# An antibody Fv against the protein Q0ATU2

The surface the binder comes to cover on its target, the protein with UniProt accession Q0ATU2, spans strands, helices and loops. It is rich in arginine and lysine, with aromatic and aliphatic side chains among them.

Target sequence: MLDKKARIRTSREYRNVFEKGKRLSGRFLIIYYVENALDNNRFGFITNKKIGMAVIRNRIKRQLRAIVREYQGQVKNKHDIVLVARAGIGKSSFEGMEKDYIAIMKKAGLFARNANKID

Starting Fv: VH: QVQLVQSGAEVKKPGASVKVSCKASGYTFTSYDINWVRQATGQGLEWMGWMNPDSGDTGYAQKFQGRVTMTRNTSISTAYMELSSLRSEDTAVYYCAKDLSYYETSYFDYWGQGTTVTVSS VL: QSVLTQPPSVSAAPGQKVTISCSGSSSNIGDNYVSWYQQLPGTAPKLLIYDNDKRPSGIPDRFSGSKSGTSATLGITGLQTGDEADYYCGTWDSSLSAEYVFGGGTKLTVL

In silico complex, binder last:
């Protein structure tokens, strides 16, 4: 479970990441990320209406939060990071989402040096 | 500043296909979805689908599933909508629209000028 | 036969006010933010109201929006002849697959 400090909460915070951040697309996910002025990372999760019904969107959000929680210790600090679910994510497995997250975060340079333990 | 410029009018026969282009400027093309909306003469607006220019992901209205393909060329900031197996009832003005829906909200803040497609025998 | 129901037409004199209703269901207006679009004769639609009640830059405050339950309302005060247009509500609908839906449109006549 992500700590309250590690959550992007307000529309203004989300907008800052979308407008000022860098963007990188994977198979199931898009990430937006920007440096913040805090001592910690913050994570946001977007599953918009285009993905499907609310129950499906809520399941996907829970799965993504679990993935982020598992790897959060490997993420470089001082970043606001928003995960946007792509339309095809409903067809993915938990393991598929996890692999996609790892690949994107490596491409973004957001994992610390020991992230290579996963490979 | 933001501008969506569409290709010119098309006249087609039943059974043909049409491909409409929409060139974007004044914003980062890959950061926002493009939606396609059509309007038959004297009728209301009809949503056809969305396309994400970065990933190429699409979502089509059920009515058009199997007949519509939405694509893009990011190097020239251009979106495309292709509608196949045309019928006379596909005669309409076709619009592209910029979607501002990376949040829980979605609306079309800028629209192209429209492309008239006429299907007649 | 639009998913969202609007009156086909409304009219009022210059300087007066009108409201335009948009009726839907829990899967669209109930669960999602509503937008309003203005379409002047012979032109593309233009965003007028977003997120139920917010105006984009350049839209005067005599245009207002609201939402209650499964209904949305567009309000226009101080009517001008340049307000003659078709007005559409729009929102996402998640009852089957996620699709964007428009109301049938309302023709405003300023007499």

Numbering is sequential along each chain. H: and L: mark the binder's heavy and light chains, and unprefixed residues belong to the target. All structures and outcomes come from comparing computed models, and none is measured. The starting design, the first running best, has no reliable predicted position on the target.

## Mutant 1

H:S31G + H:D54Y + H:D57Y removes a side chain in CDR-H1 and makes two CDR-H2 acids aromatic. The old residues have no assignable contacts. The combination leaves an equally poor predicted binder and is dropped. Its placement remains uncertain, so contacts explain nothing here.

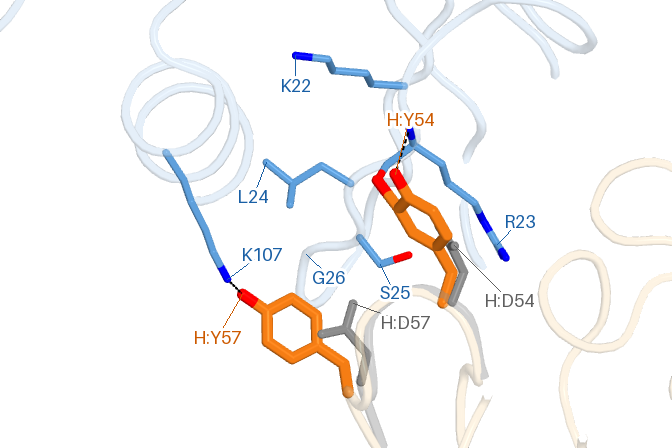
H:D57Y and H:D54Y, with the old binder overlaid on the new pose, old side chains gray, new ones orange, and target residues K22 to G26 and K107 blue. Only one of the repeated predictions is pictured each time, with dashes for its possible hydrogen bonds; the text goes by what most predictions agree on, which may be fewer bonds.

## Mutant 2

H:D54Y + H:D57N + H:D99E neutralizes the same two acids and lengthens one in CDR-H3, again with no known prior contacts. The prediction reads as probably a neutral change, and the start stays. The Fv still finds no dependable pose.

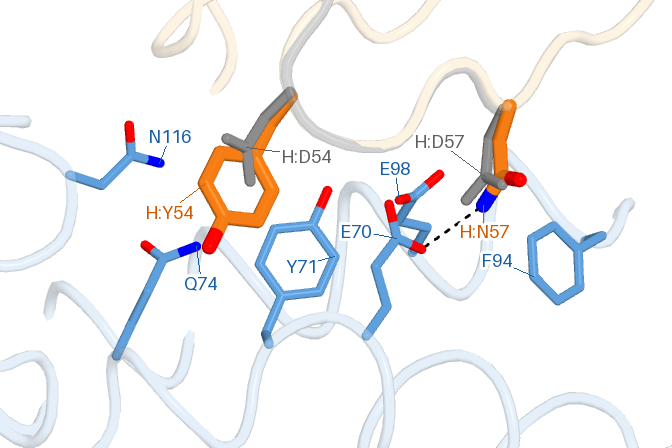
H:D54Y and H:D57N, old binder overlaid on the new pose, with target residues including E70, Y71, Q74 and F94.

## Mutant 3

H:S31D + H:D57N adds a negative charge to CDR-H1 and removes one from CDR-H2, at positions without established partners. Predicted binding is flat against the running best. With the pose still unresolved, neither mutation is kept.

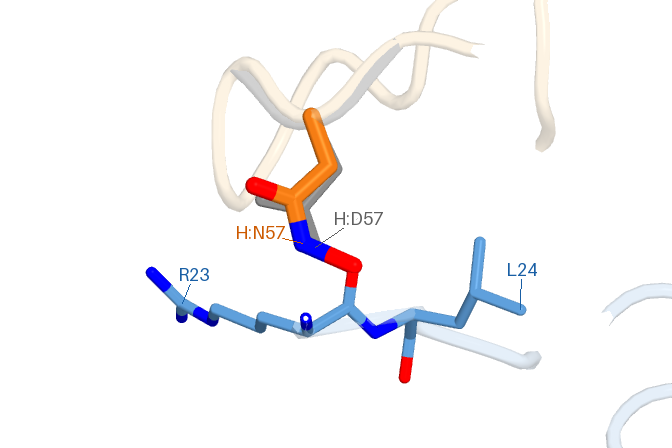
H:D57N with target R23 and L24, old binder overlaid on the new pose.

## Mutant 4

H:D54Y alone replaces a CDR-H2 aspartate whose contacts are undefined. The verdict on predicted binding is strongly favorable, and this mutant becomes the running best.

The Fv now has a defined pose, with H:Y54 lying against target loop residues G26 and R27. A flat ring plausibly suits the exposed glycine backbone and the arginine's long side chain better than a short carboxylate does. Mutants 1 and 2 also carry this tyrosine, so its benefit evidently depends on the accompanying residues.

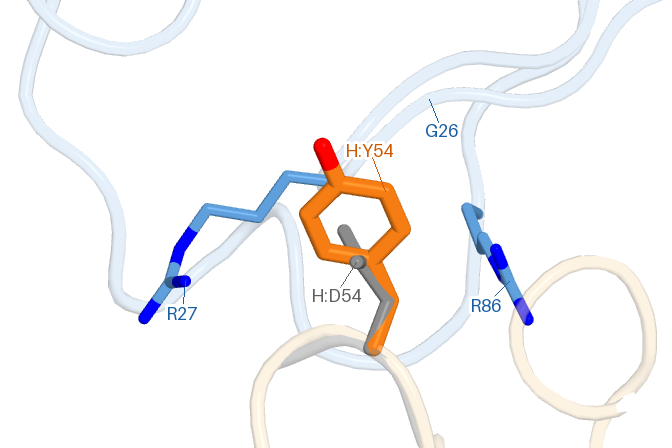
H:D54Y with target G26, R27 and R86, old binder overlaid on the new pose.

## Mutant 5

The mutations are H:Y32Q + H:S55Q + H:L100D + H:Y103D + L:N32Q. Beforehand, H:Y32 rests on R23 and hydrogen-bonds to it, H:S55 touches R27, H:L100 grazes R23 and Y32, and L:N32 grazes K49. H:Y103, in CDR-H3, hydrogen-bonds to S11 and nestles among S11, Y14, R15, F18 and I46.

Set against the running best, this variant's predicted binding is far inferior, and it is discarded. No reliable pose survives. Replacing the well-surrounded H:Y103 ring with a small acid is a likely cause, though five simultaneous mutations prevent assigning blame.

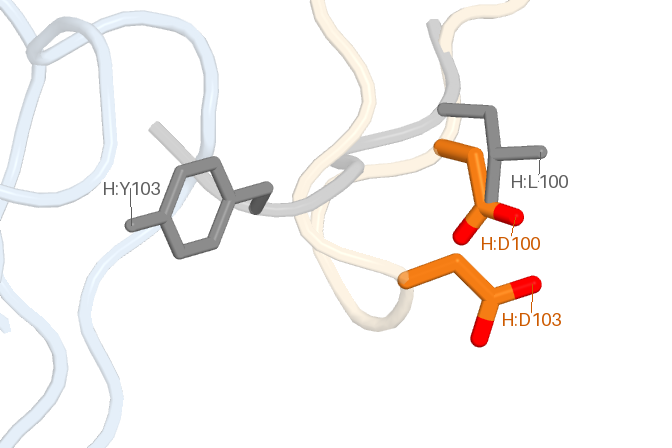
H:Y103D and H:L100D, old binder overlaid on the new pose, with no target residue near enough to draw.

## Mutant 6

In H:D57N + H:K98R + L:K54E, the old H:D57 touches G88, H:K98 has no lasting target contact, and L:K54 in CDR-L2 sits near the similarly charged R15.

These mutations leave a much weaker predicted binder and are not kept. The pose becomes uncertain. An acid near R15 looks attractive on charge alone, and the earlier contacts do not explain the loss.

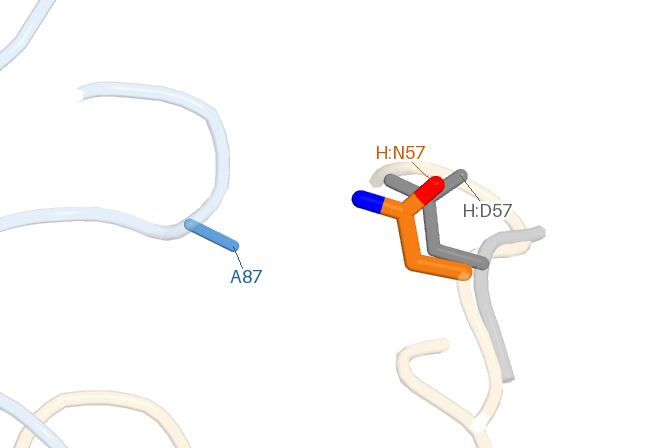
H:D57N with target A87, old binder overlaid on the new pose.

## Mutant 7

H:Y54D + H:D57N + H:L100Y changes the tyrosine on G26 and R27, the aspartate on G88, and the leucine brushing R23 and Y32.

The prediction reads as probably a far worse binder, so mutant 4 stands. The Fv again lacks a settled position. Undoing H:D54Y could account for this, although the other mutations may contribute.

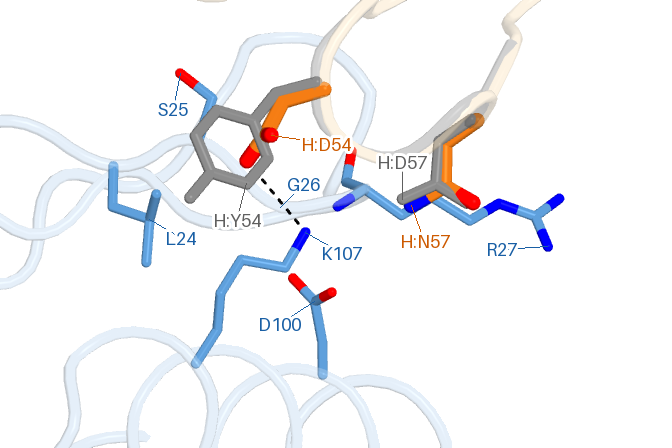
H:Y54D and H:D57N with target L24 to R27, D100 and K107, old binder overlaid on the new pose.

## Mutant 8

The set is H:S31G + H:D57Y + H:K98R + H:L100Y + H:E104Q. H:S31 makes backbone hydrogen bonds to R23 and S25, H:D57 meets G88, and H:E104 meets I46. H:L100 only skims R23 and Y32, while H:K98 has no steady partner on the target.

Predicted binding is up against the running best, and all five mutations carry forward.

H:Y57 reaches F28 and K91 as well as G88. H:G31 keeps the backbone bond to R23, and H:R98, H:Y100 and H:Q104 show the same contacts as their predecessors. Elsewhere, H:Y102 gains contact with R15, and H:Y103 loses its hydrogen bond to S11. The broader aromatic contact of H:Y57 is a plausible source of the gain, but it is not isolated. Mutant 1 has the same CDR-H1 and CDR-H2 without a reliable pose, suggesting that something among the three CDR-H3 mutations also matters.

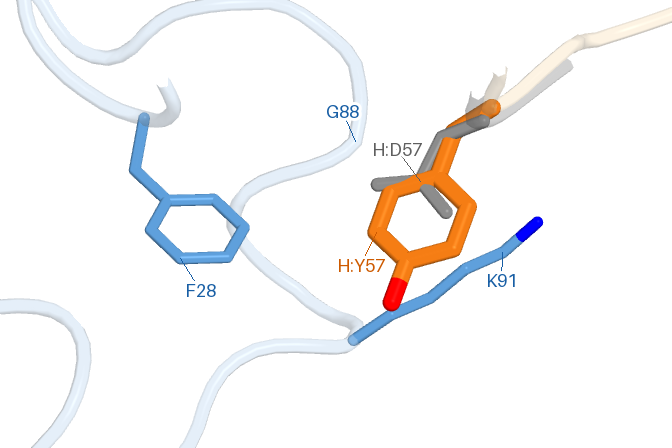
H:D57Y with target F28, G88 and K91.

## Mutant 9

H:Q104E + H:Y110V alters two CDR-H3 residues. H:Q104 leans on I46, and H:Y110 makes no persistent target contact.

The verdict on predicted binding is neutral, and mutant 8 remains the running best. H:E104 just brushes I46 and N48, H:V110 stays unengaged, and H:T105 gains a backbone hydrogen bond to N48. Both positions appear to tolerate these substitutions, unless their effects cancel.

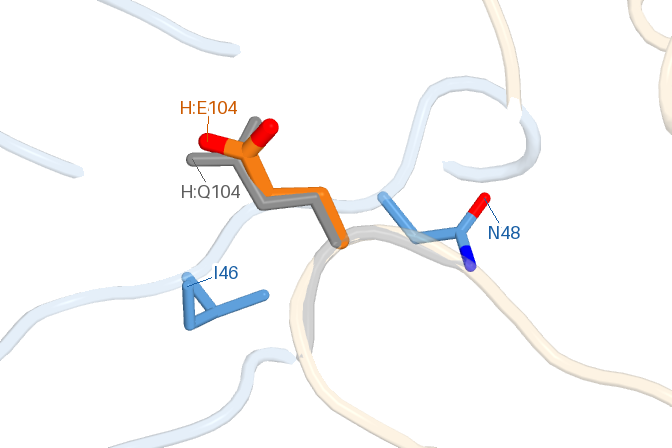
H:Q104E with target I46 and N48.

## Mutant 10

H:Q104E + L:N32T + L:S94D changes the glutamine on I46 and two residues, in CDR-L1 and CDR-L3, that lie against K49.

Compared with the running best, this variant's predicted binding is superior, and all three mutations are kept.

L:D94 retains the contact with K49 and forms salt bridges to K49 and R57. L:T32 still touches K49, and H:E104 grazes I46 and N48. H:W50 gains contact with G88, as does L:W92 with K49. An acid beside these basic helix residues is the likeliest explanation, since H:Q104E also appears in the neutral mutant 9. The two light-chain mutations are not separated, however.

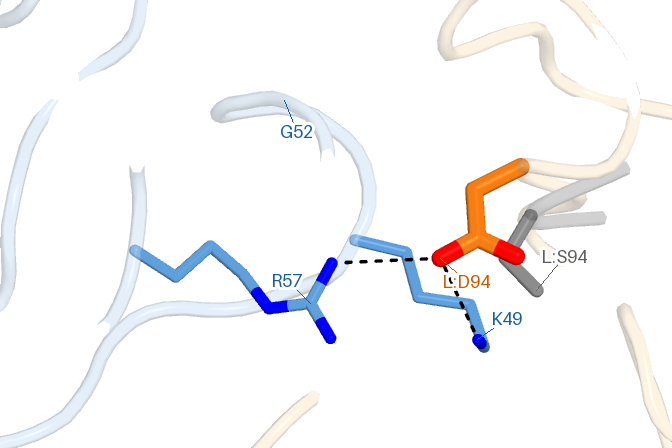
L:S94D with target K49, G52 and R57.

## Mutant 11

H:M51I + L:L96P changes residues in CDR-H2 and CDR-L3, neither in steady contact with the target.

The pair leaves a predicted binder about as good as before and is not adopted. H:I51 remains unengaged and L:P96 skims M53, while H:W50 loses contact with G88 and L:W92 with K49. These particular tryptophan contacts may therefore contribute little.

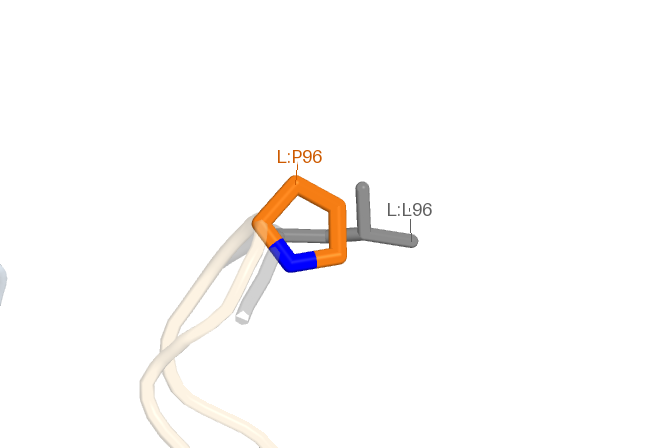
L:L96P in the double mutant, with no target residue near enough to draw.

## Mutant 12

L:L96P alone replaces the CDR-L3 leucine, which has no regular target partner.

The prediction reads as probably a neutral change, and mutant 10 stands. The proline again brushes M53, L:W92 loses contact with K49, and H:Y32 gains a hydrogen bond to R23. This peripheral position seems to accept a more constrained backbone without benefit.

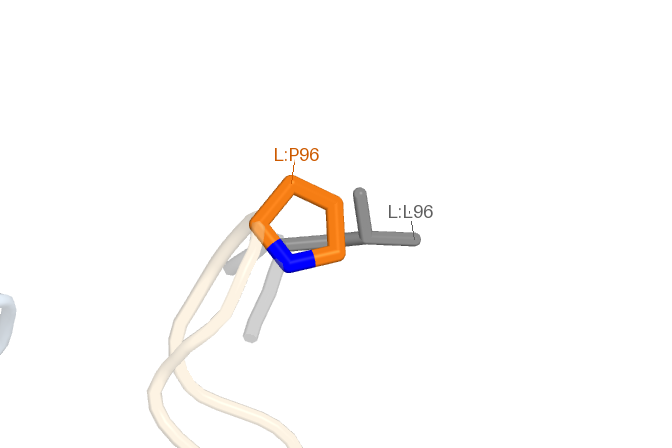
L:L96P alone, with no target residue within drawing distance.

## Mutant 13

H:Y57E + L:T32N + L:D94S puts an acid in CDR-H2 and restores two starting light-chain residues. H:Y57 covers F28, G88 and K91, L:T32 touches K49, and L:D94 pairs with K49 and R57.

Predicted binding is sharply down against the running best, and the set is rejected.

H:E57 touches G88 and forms a salt bridge to K91 but no longer reaches F28. L:N32 and L:S94 both touch K49, yet the salt bridges of L:D94 are gone. H:Y102 loses contact with R15 and L:W92 with K49, while H:Y103 gains F18. The new charge pair apparently cannot repay the combined loss of the ring and the light-chain acid.

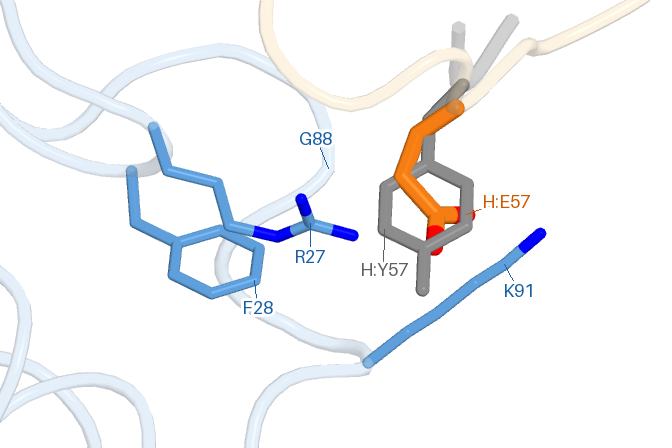
H:Y57E with target R27, F28, G88 and K91.

## Mutant 14

H:W50M + H:Y103Q + L:D31Q replaces two aromatics and an acid. H:W50 sits against A87 and G88, H:Y103 lies among S11, Y14, R15 and I46, and L:D31 forms a salt bridge with K49.

The verdict on predicted binding is strongly unfavorable, and the running best is unchanged. The Fv can no longer be placed reliably. Flexible, uncharged replacements probably supply neither the broad ring surfaces nor the charge pairing, though each mutation's share is unknown.

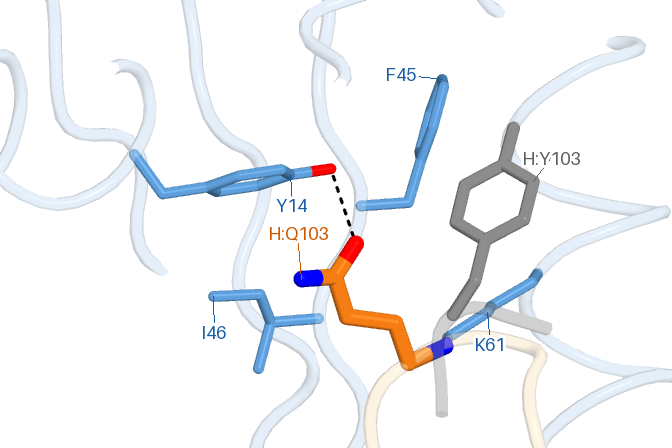
H:Y103Q with target Y14, F45, I46 and K61, old binder overlaid on the new pose.

## The final design

Mutant 10 is the overall best, with predicted binding far above the start and a confidently modelled interface. It carries H:S31G + H:D54Y + H:D57Y + H:K98R + H:L100Y + L:N32T + L:S94D.

Final Fv: VH: QVQLVQSGAEVKKPGASVKVSCKASGYTFTGYDINWVRQATGQGLEWMGWMNPYSGYTGYAQKFQGRVTMTRNTSISTAYMELSSLRSEDTAVYYCARDYSYYETSYFDYWGQGTTVTVSS VL: QSVLTQPPSVSAAPGQKVTISCSGSSSNIGDTYVSWYQQLPGTAPKLLIYDNDKRPSGIPDRFSGSKSGTSATLGITGLQTGDEADYYCGTWDDSLSAEYVFGGGTKLTVL

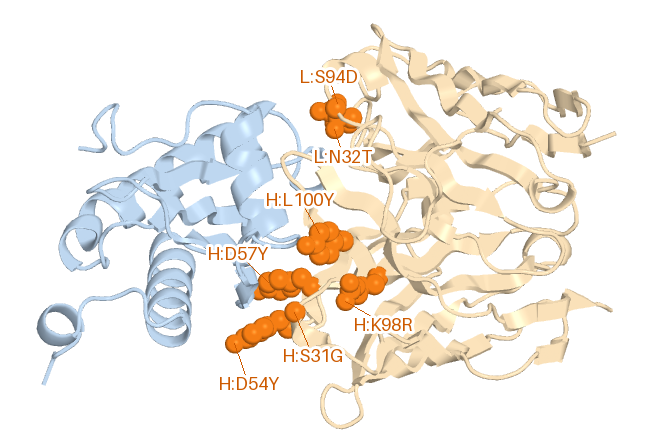
The whole final complex, target pale blue and binder pale orange, with side chains that differ from the start as orange spheres.

## What this target wants

The predictions favor aromatic rings over the target's loops. H:Y54 on G26 and R27 has the clearest support, as the only gain traced to a single mutation. H:Y57 covers F28, G88 and K91, and H:W50 covers A87 and G88. In CDR-H3, H:Y102 and H:Y103 lay further rings along the helical stretch from S11 to E19.

They also favor acids that meet specific basic residues: L:D94 with K49 and R57, L:D31 with K49, H:D33 with K50 and R86, H:D99 with K50, and L:D51 with R15. None of these is tested alone. H:G31 bonds to R23 and S25 through backbone, which needs no side chain.

The predictions argue against trading interface rings for acids or amides merely because the target is positively charged. H:D57N also deserves caution: although it is never isolated, every mutant carrying it lacks a reliable pose. The substitutions tried at H:M51, H:Y110 and L:L96, away from the main contacts, offer no predicted gain.